# Side-chain chemistry in a minibinder against a phosphopantetheine-binding protein

An acidic surface with exposed hydrophobic side chains poses a double problem: a binder must cover the nonpolar groups without stranding the neighbouring carboxylates away from water or a compensating partner. The site studied here, on a phosphopantetheine-binding protein from Xanthomonadaceae, was of this kind. Binding was never measured, and every structure and outcome below came from computational prediction.

Target sequence: MSEDIGTIINSFIANYAGVPAESLADPDVRLDSLNIDSLGVVELLFDIEEKYAVHIDDPLQLKDLTLQELHAMVAELIERKAAEIPPAETIASAVSAGTAPAQV

Starting binder: SMAKKLLKIIELLKKDIDELKEMVKNPDSDEDDIKDKAYAIIEKLFKLRKAVENVENEQEAESLKKPLRPLIKKFRRVLRLFRKKEKKKKKNQ

Co-folded model of the target and the binder:
Amino acid sequence: MSEDIGTIINSFIANYAGVPAESLADPDVRLDSLNIDSLGVVELLFDIEEKYAVHIDDPLQLKDLTLQELHAMVAELIERKAAEIPPAETIASAVSAGTAPAQV
Amino acid sequence: SMAKKLLKIIELLKKDIDELKEMVKNPDSDEDDIKDKAYAIIEKLFKLRKAVENVENEQEAESLKKPLRPLIKKFRRVLRLFRKKEKKKKKNQ
């Protein structure tokens, strides 16, 4: 199932801010302008970390972000994780197909 | 040792989280008191996460991450309980 990262993150935000997801259409809205406290920001952090298997060092970084910046930060974390660790299929294929010979 | 000290902090946080859970379950608990306790737990938890990441010995680091993972899961469940309580209270108003 393909779902937009921004849509999923906004659903978490809507839950913790107590607003409909549709009200989060403006990408320039800041998290700290919503009715979401530090507790909600931490819950948001944990939901993102669990959903995408990423690590966010500091919840305070999230409070200062716009929705667009948060979406971009998460997308970058996902992309970096994929770049650092190739899929298990690729590793197994590379080992059997020629990484051991080093020409591929 | 640092690893033993951090394990003790994990156990203290476990106790703090259990106390928070009981506060959330108690209908007489003040919402602001629950939030204050949760914020104190958050502060300790993220300092602990950072300290565990800085443990140089891989075996010690793993021995800390193993109990830390279910601790964080427990805390998240308590926060979800609190959110459920908040939504029920708002709906009844």
């Amino acid at each position: 199932m393909s779902e937009d990262i921004g849509t999923i993150i906004n659903s978490f935000i809507a839950n913790y801010a107590g607003v409909p997801a549709e009200s989060l259409a403006d990408p320039d809205v800041r998290l700290d302008s919503l009715n979401i406290d530090s507790l909600g920001v931490v819950e948001l952090l944990f939901d993102i970390e669990e959903k995408y298997a990423v690590h966010i060092d500091d919840p305070l970084q999230l409070k200062d972000l716009t929705l667009q910046e948060l979406h971009a930060m998460v997308a970058e974390l996902i992309e970096r994780k994929a770049a650092e660790i190739p899929p298990a299929e690729t590793i197994a294929s590379a080992v059997s197909a020629g990484t051991a010979p080093a020409q591929v | 040792s640092m690893a033993k000290k951090l394990l003790k902090i994990i156990e203290l946080l476990k106790k703090d989280i259990d106390e928070l859970k009981e506060m959330v379950k108690n209908p007489d608990s003040d919402e602001d008191d629950i939030k204050d306790k949760a914020y104190a737990i958050i502060e300790k938890l993220f300092k602990l996460r950072k300290a565990v990441e800085n443990v140089e010995n891989e075996q010690e680091a793993e021995s800390l991450k193993k109990p830390l993972r279910p601790l964080i899961k427990k805390f998240r469940r308590v926060l979800r309980l609190f959110r459920k309580k908040e939504k029920k209270k708002k709906k009844n108003q």

The 93-residue binder faced the target with its second and third helices. In each round, mutations were made in the running best, initially the starting design, and the variant was compared with it.

## 1. R49I and K87Y

Binder R49, on helix 2, formed a salt bridge with target E49 and hydrogen bonds to target H55 and the I56 backbone. Binder K87, on helix 3, hydrogen-bonded to target N15. The predicted effect of R49I with K87Y was a large impairment, and both were discarded.

The variant could not be placed reliably on the target. Isoleucine can make none of the arginine's polar interactions, a plausible cause, although K87Y may have contributed.

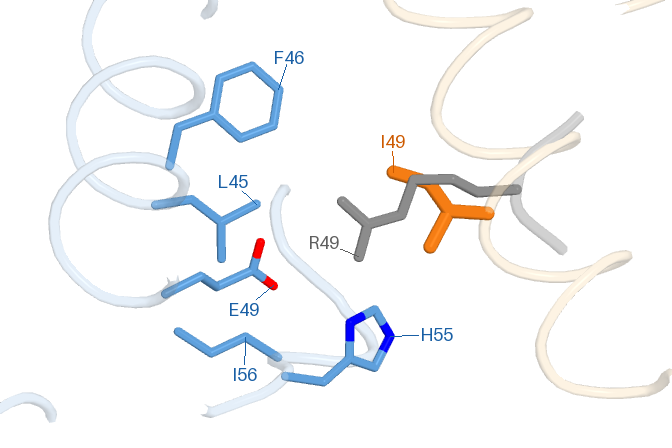
R49I near target E49, H55 and I56, with the old side chain gray, the new one orange and target residues blue. Each close-up shows one of several predicted models, with close polar atoms joined by dashes; the text follows the consensus of the predictions, so the two can differ.

## 2. R49D and R80K

R49D reversed the charge facing target E49, while R80K altered a helix 3 arginine paired with target E50. The mutations probably left the binder holding the target far less tightly, and neither was kept.

Binder D49 retained a hydrogen bond to target H55 but lost the salt bridge and lay near the like charge of target D57. Binder K80 only grazed target D47, and binder F46 lost contact with target L45 and F46. Repulsion and broken ion pairs were likely causes.

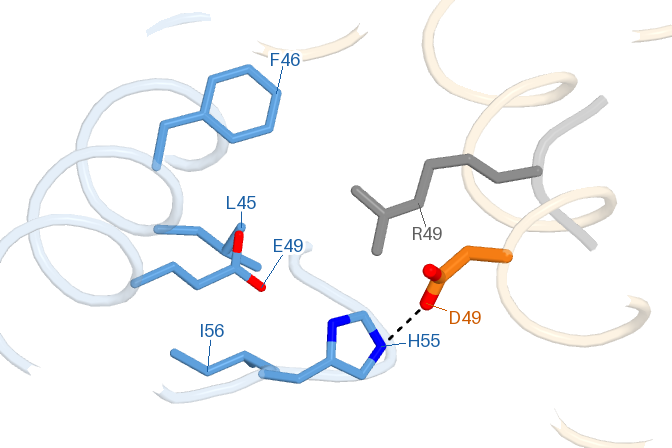
R49D beside target E49, H55 and I56.

## 3. R49L and I72V

R49L placed a hydrocarbon at the position bonded to target E49, H55 and I56. I72V shortened a helix 3 side chain resting against target F46. For predicted binding, the pair was severely detrimental and was rejected.

No dependable binding mode emerged. Leucine, like isoleucine, could not satisfy the arginine's partners, and valine may also have covered the target's ring less well.

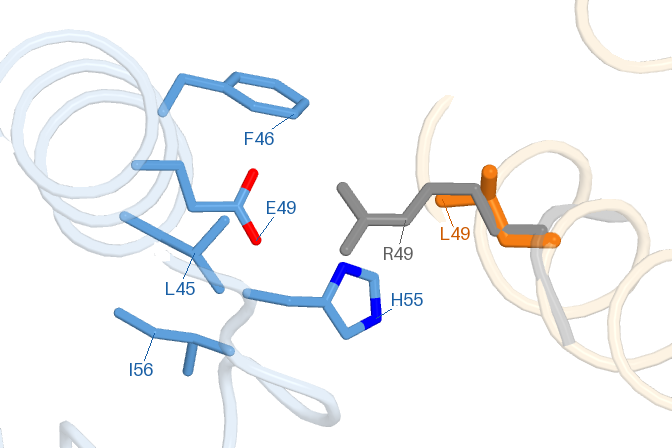
R49L near target E49, H55 and I56, with the variant overlaid on the earlier pose.

## 4. R49Y and I72R

R49Y removed the same polar network, and I72R lengthened and charged the residue touching target F46. Carrying both, the binder was impaired in predicted binding relative to the running best, which was retained.

The pose shifted. Binder Y49 lay against target P59, while binder R72 took over the salt bridge to target E49 and the hydrogen bond to the I56 backbone. This replacement may explain why the loss was smaller than in earlier rounds. However, binder F46 exchanged target L45 and F46 for L60, and binder E53 approached the like charge of target D58.

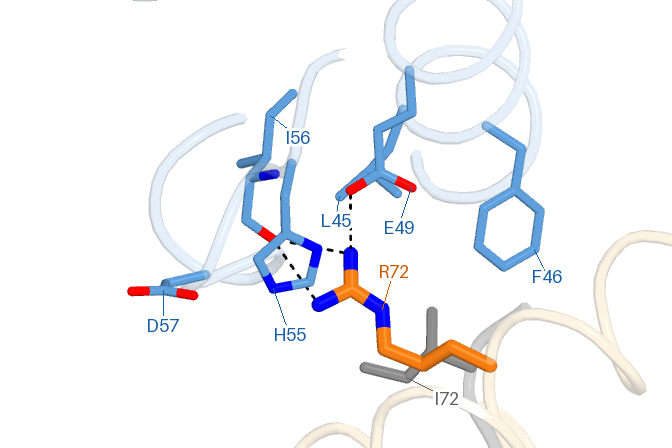
I72R near target F46, E49 and I56, with the old binder overlaid on the new pose.

## 5. Y39F and L79K

Binder Y39, on helix 2, contacted target S38 and L39, and binder L79, on helix 3, contacted target L39 and E43. With Y39F and L79K, the modelled hold on the target loosened greatly, and the pair was dropped.

The complex was too uncertain to yield contacts. A charge beside target L39 may have been costly, but its effect could not be separated from the loss of the tyrosine hydroxyl.

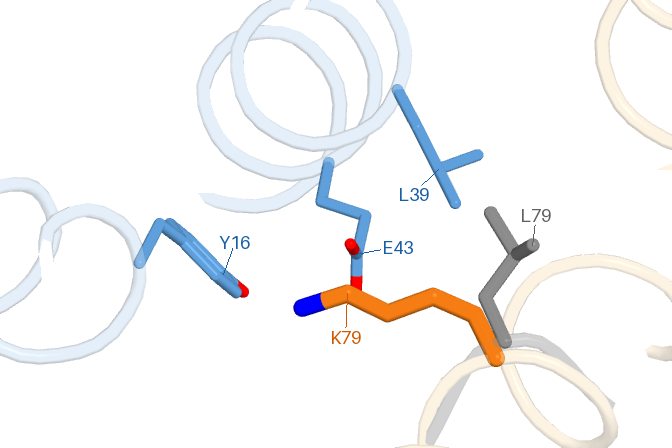
L79K near target Y16, L39 and E43, with the variant overlaid on the earlier pose.

## 6. F46M and L79M

Binder F46, on helix 2, sat against target L45, F46 and P59, and binder L79 against target L39 and E43. F46M with L79M was flagged as making little difference to predicted affinity, so the starting design remained the running best.

Binder M46 kept target F46 and P59, and M79 kept both of the leucine's partners. Target E50 gained salt bridges with binder R69 and K73 while losing that with R76, and binder F82 left target L39. Flexible, nonpolar methionine seemed an adequate substitute at both positions.

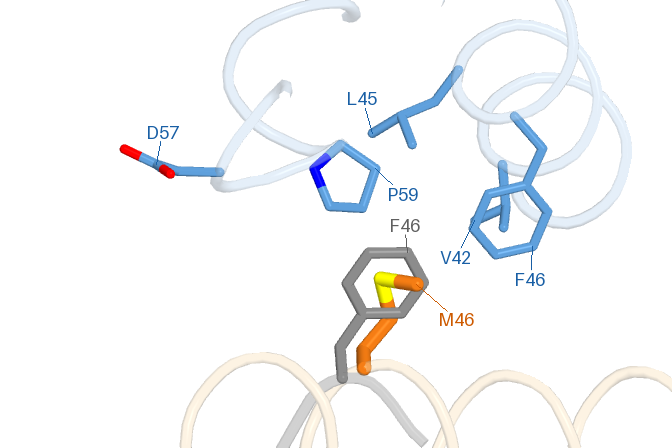
F46M among target L45, F46 and P59.

## 7. L79R

L79R alone changed the leucine adjoining target L39 and E43. Its probable effect on binding was an impairment, and leucine was retained.

Binder R79 still touched target L39 and gained a salt bridge with E43, while binder F82 lost contact with L39. The new ion pair apparently did not repay the cost of bringing charge to a hydrophobic patch, consistent with the lysine and methionine variants.

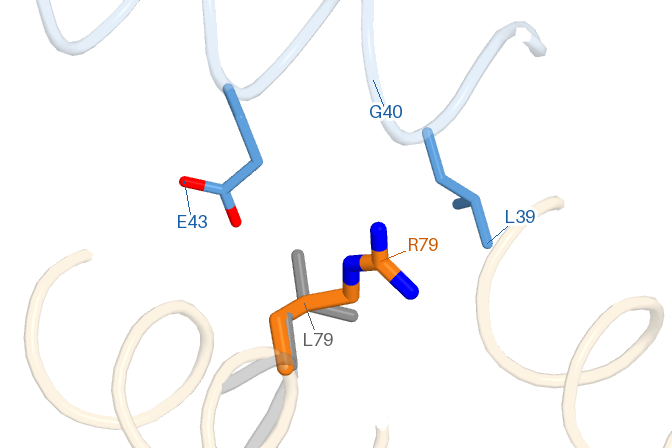
L79R beside target L39 and E43, with the old binder overlaid on the new pose.

## 8. R49M and F75L

R49M substituted a long, neutral chain for the arginine bonded to target E49, H55 and I56. F75L removed a helix 3 ring that met target F46. The variant probably bound much less tightly and was set aside.

Its position on the target was unresolved. Methionine approaches arginine's reach but lacks its charge and hydrogen-bond donors, suggesting that length was insufficient, though the lost ring may also have mattered.

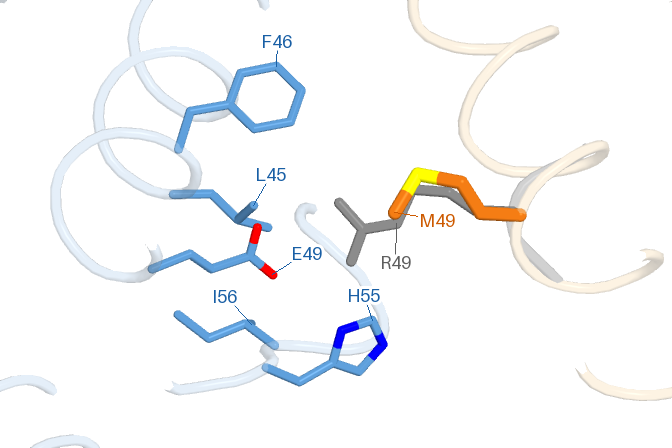
R49M near target E49, H55 and I56, with the variant overlaid on the earlier pose.

## 9. F82L and R83A

On helix 3, binder F82 touched target L39, while R83 lay against target Y16 and formed salt bridges with D37 and E43. For binding, F82L with R83A was predicted to be detrimental, and neither was adopted.

Binder L82 preserved the contact with target L39, but A83 had no persistent partner. Among other adjustments, binder R76 picked up target E43 and binder L79 lost target L39. The missing positive charge beside target D37 was the likelier cause.

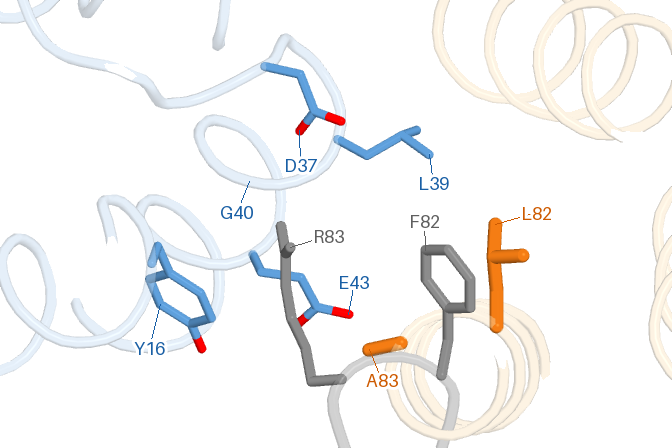
R83A and F82L near target Y16, D37, L39 and E43.

## 10. E53L

Binder E53, on helix 2, lay close to the like charge of target D57. Carrying E53L, the binder improved in predicted binding and became the running best.

Binder L53 settled against target H55. The mutation probably both relieved repulsion and added nonpolar contact with the histidine ring, outweighing a lost contact between binder L79 and target L39.

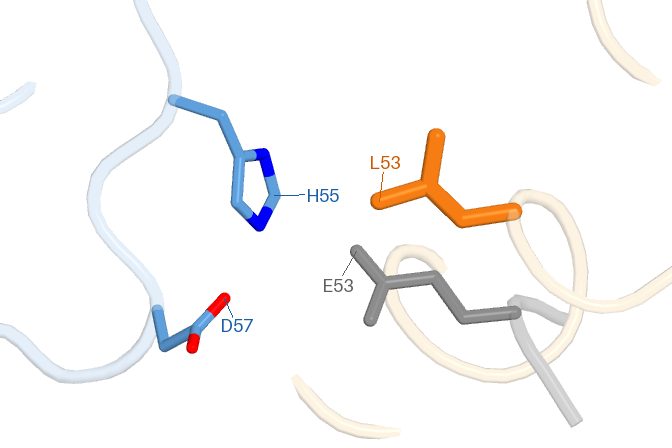
E53L beside target H55 and D57.

## 11. R49E and R76L

Binder R49 engaged target E49 and H55, while R76, on helix 3, lay across target F46 and formed salt bridges with D47 and E50. With R49E and R76L, the predicted hold loosened sharply, and the running best stood.

No credible arrangement of the complex was obtained. The pair removed positive charges and added a negative one opposite an acidic surface, which probably undermined electrostatic complementarity.

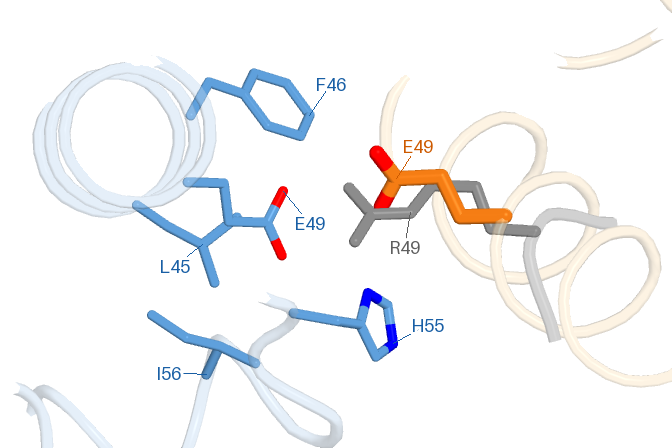
R49E near target E49, H55 and I56.

## 12. F46W and F82Y

F46W enlarged the binder ring facing target L45, F46 and P59, and F82Y added a hydroxyl to the ring on target L39. The pair was flagged for a predicted affinity loss and was not kept.

Binder W46 touched target V42, F46, D57 and P59, though no longer L45, and hydrogen-bonded to the backbone of I56 and D57. Binder Y82 stayed on target L39. These contacts did not explain the loss, and neither mutation was tested alone.

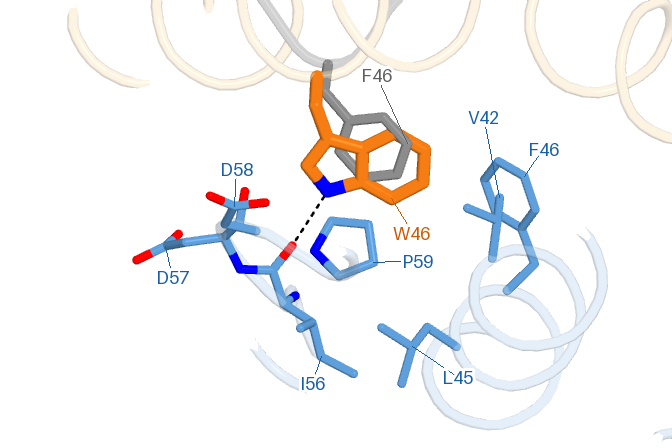
F46W among target V42, F46, I56, D57 and P59.

## 13. L45Q and F46K

On helix 2, binder L45 only brushed target F46, whereas binder F46 lay against target L45, F46 and P59. The probable effect of L45Q with F46K was a large impairment, and both were rejected.

The model found no trustworthy pose. Lysine presumably suited this hydrophobic patch poorly, unlike methionine, and glutamine may have weakened the binder's own packing.

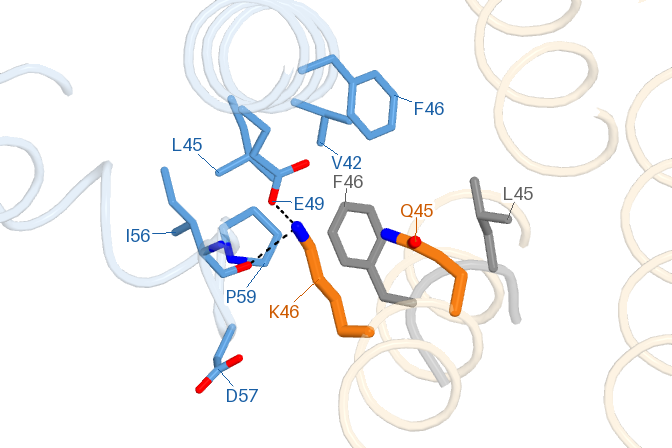
F46K and L45Q near target L45, F46 and P59.

## 14. P67K

Binder P67, in helix 3, had no lasting contact with the target. P67K probably left the binder holding the target about as tightly, and was not carried forward.

The lysine also found no partner. Replacing proline can stabilize a helix, but no benefit to binding was apparent.

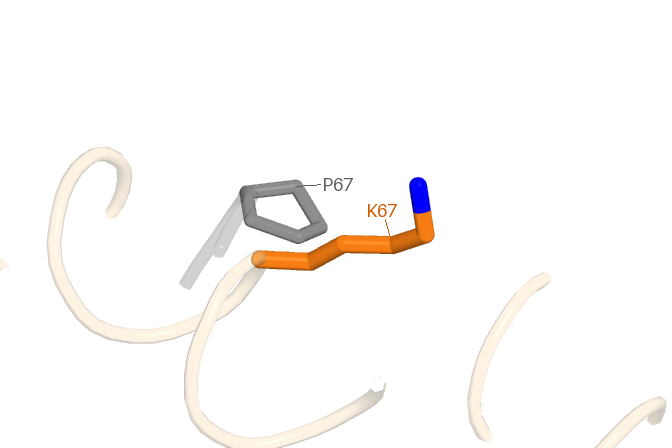
P67K, with no target residue near enough to be drawn.

## 15. L53F

Binder L53 rested on target H55. For predicted binding, L53F was roughly neutral, so leucine stayed.

Binder F53 kept the histidine contact, and binder L79 regained target L39. The equivalence suggested that an uncharged, nonpolar side chain sufficed here, with no premium on aromaticity.

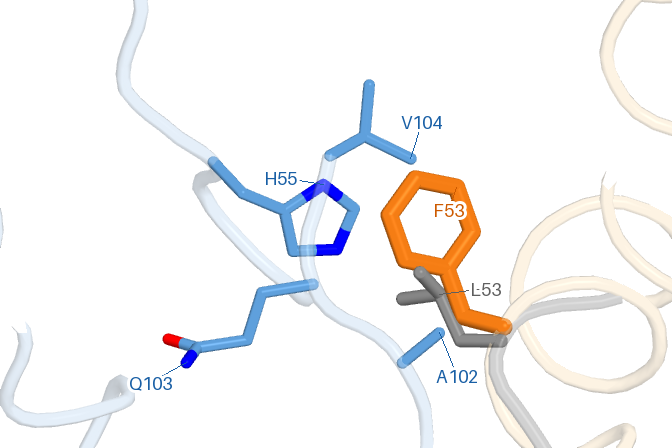
L53F near target H55, A102, Q103 and V104, with the old binder overlaid on the new pose.

## 16. R83E and E86L

Binder R83 formed salt bridges with target D37 and E43, while nearby binder E86 had no consistent partner. Carrying R83E and E86L, the binder was heavily impaired in predicted binding, and the running best was unchanged.

Binder E83 faced the like charge of target E43, and L86 made no stable contact. Binder R76 reached target E43, but binder A38 lost target L39. Turning attraction into repulsion plausibly explained a larger loss than in the alanine variant, although the accompanying mutations differed.

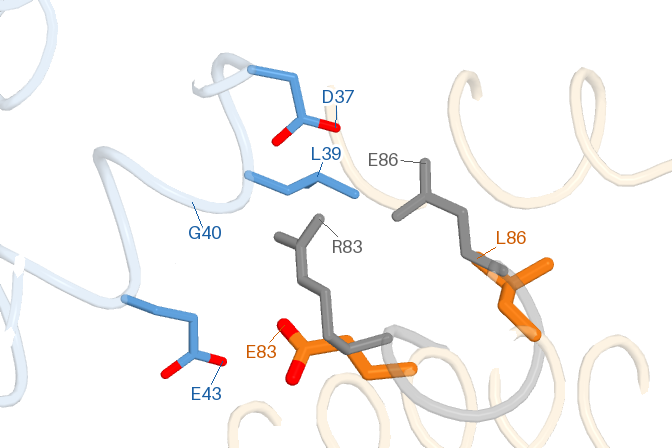
R83E and E86L near target D37, L39 and E43.

## 17. K35F and Y39E

On helix 2, binder K35 made only glancing contact with target D37 and L39, and Y39 lay against target S38 and L39. With K35F and Y39E, the predicted hold tightened, and this variant became the running best.

Binder F35 lay against target D37 and L39, while binder E39 hydrogen-bonded to target S38. The pair appeared to divide the work, with a ring covering the leucine and a carboxylate meeting the serine. Neither mutation could be credited separately.

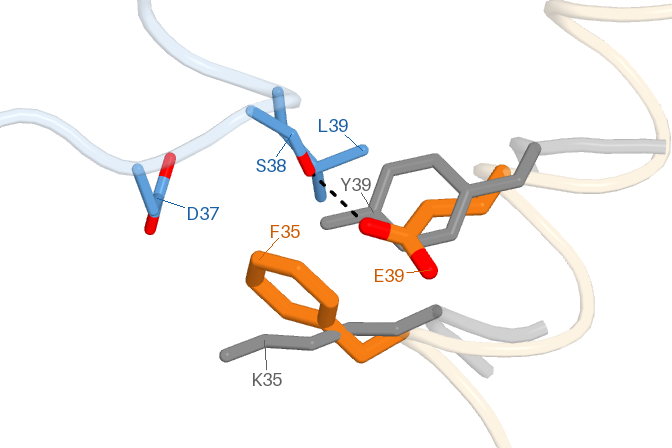
Y39E and K35F beside target D37, S38 and L39.

## 18. R83K

Binder R83 lay along target E43 and formed salt bridges with it and D37. R83K was flagged as leaving predicted affinity essentially unchanged, and arginine was retained.

Binder K83 kept the bridge to target D37, while binder R76 took up E43. Together with the alanine and glutamate variants, this suggested that positive charge mattered more here than the guanidinium group itself.

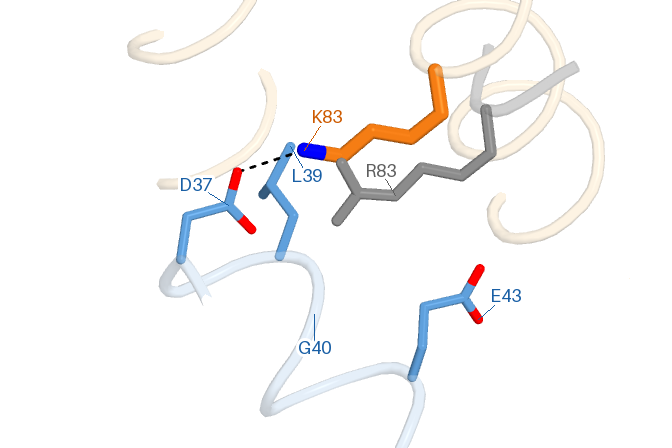
R83K near target D37 and E43.

## The final design and the preferences of the site

The best design overall arose in round 17 and carried K35F, Y39E and E53L. Its predicted binding was far better than that of the start, and its interface was modelled with confidence.

Final binder: SMAKKLLKIIELLKKDIDELKEMVKNPDSDEDDIFDKAEAIIEKLFKLRKAVLNVENEQEAESLKKPLRPLIKKFRRVLRLFRKKEKKKKKNQ

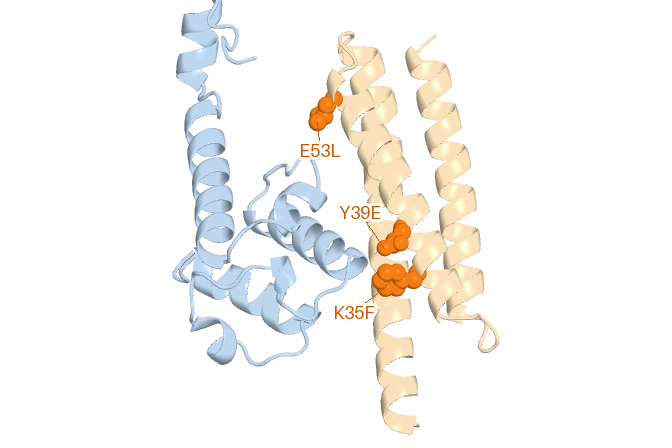
The final complex, with the target pale blue, the binder pale orange and side chains differing from the start as orange spheres.

The predictions favored nonpolar cover for the target's hydrophobic residues. Binder F46, I72 and F75 surrounded target F46, binder I42 met target L39 and V42, and binder F35, A38 and F82 also covered L39. Methionine was tolerated at binder positions 46 and 79, whereas variants with positive charge at either fared worse. Leucine or phenylalanine at binder position 53 suited target H55, and F35 with E39 suited target D37, S38 and L39.

Around these contacts, the predictions favored positive charges facing the target's acids: binder R49 at target E49 and the H55–I56 loop, R76 at D47 and E50, and arginine or lysine at binder position 83 near D37. Every variant lacking R49 fared worse, although each carried a second mutation. The features to avoid were acidic side chains facing target E43, E49 or D57, and charges intruding on the hydrophobic patches, even where they offered a new salt bridge.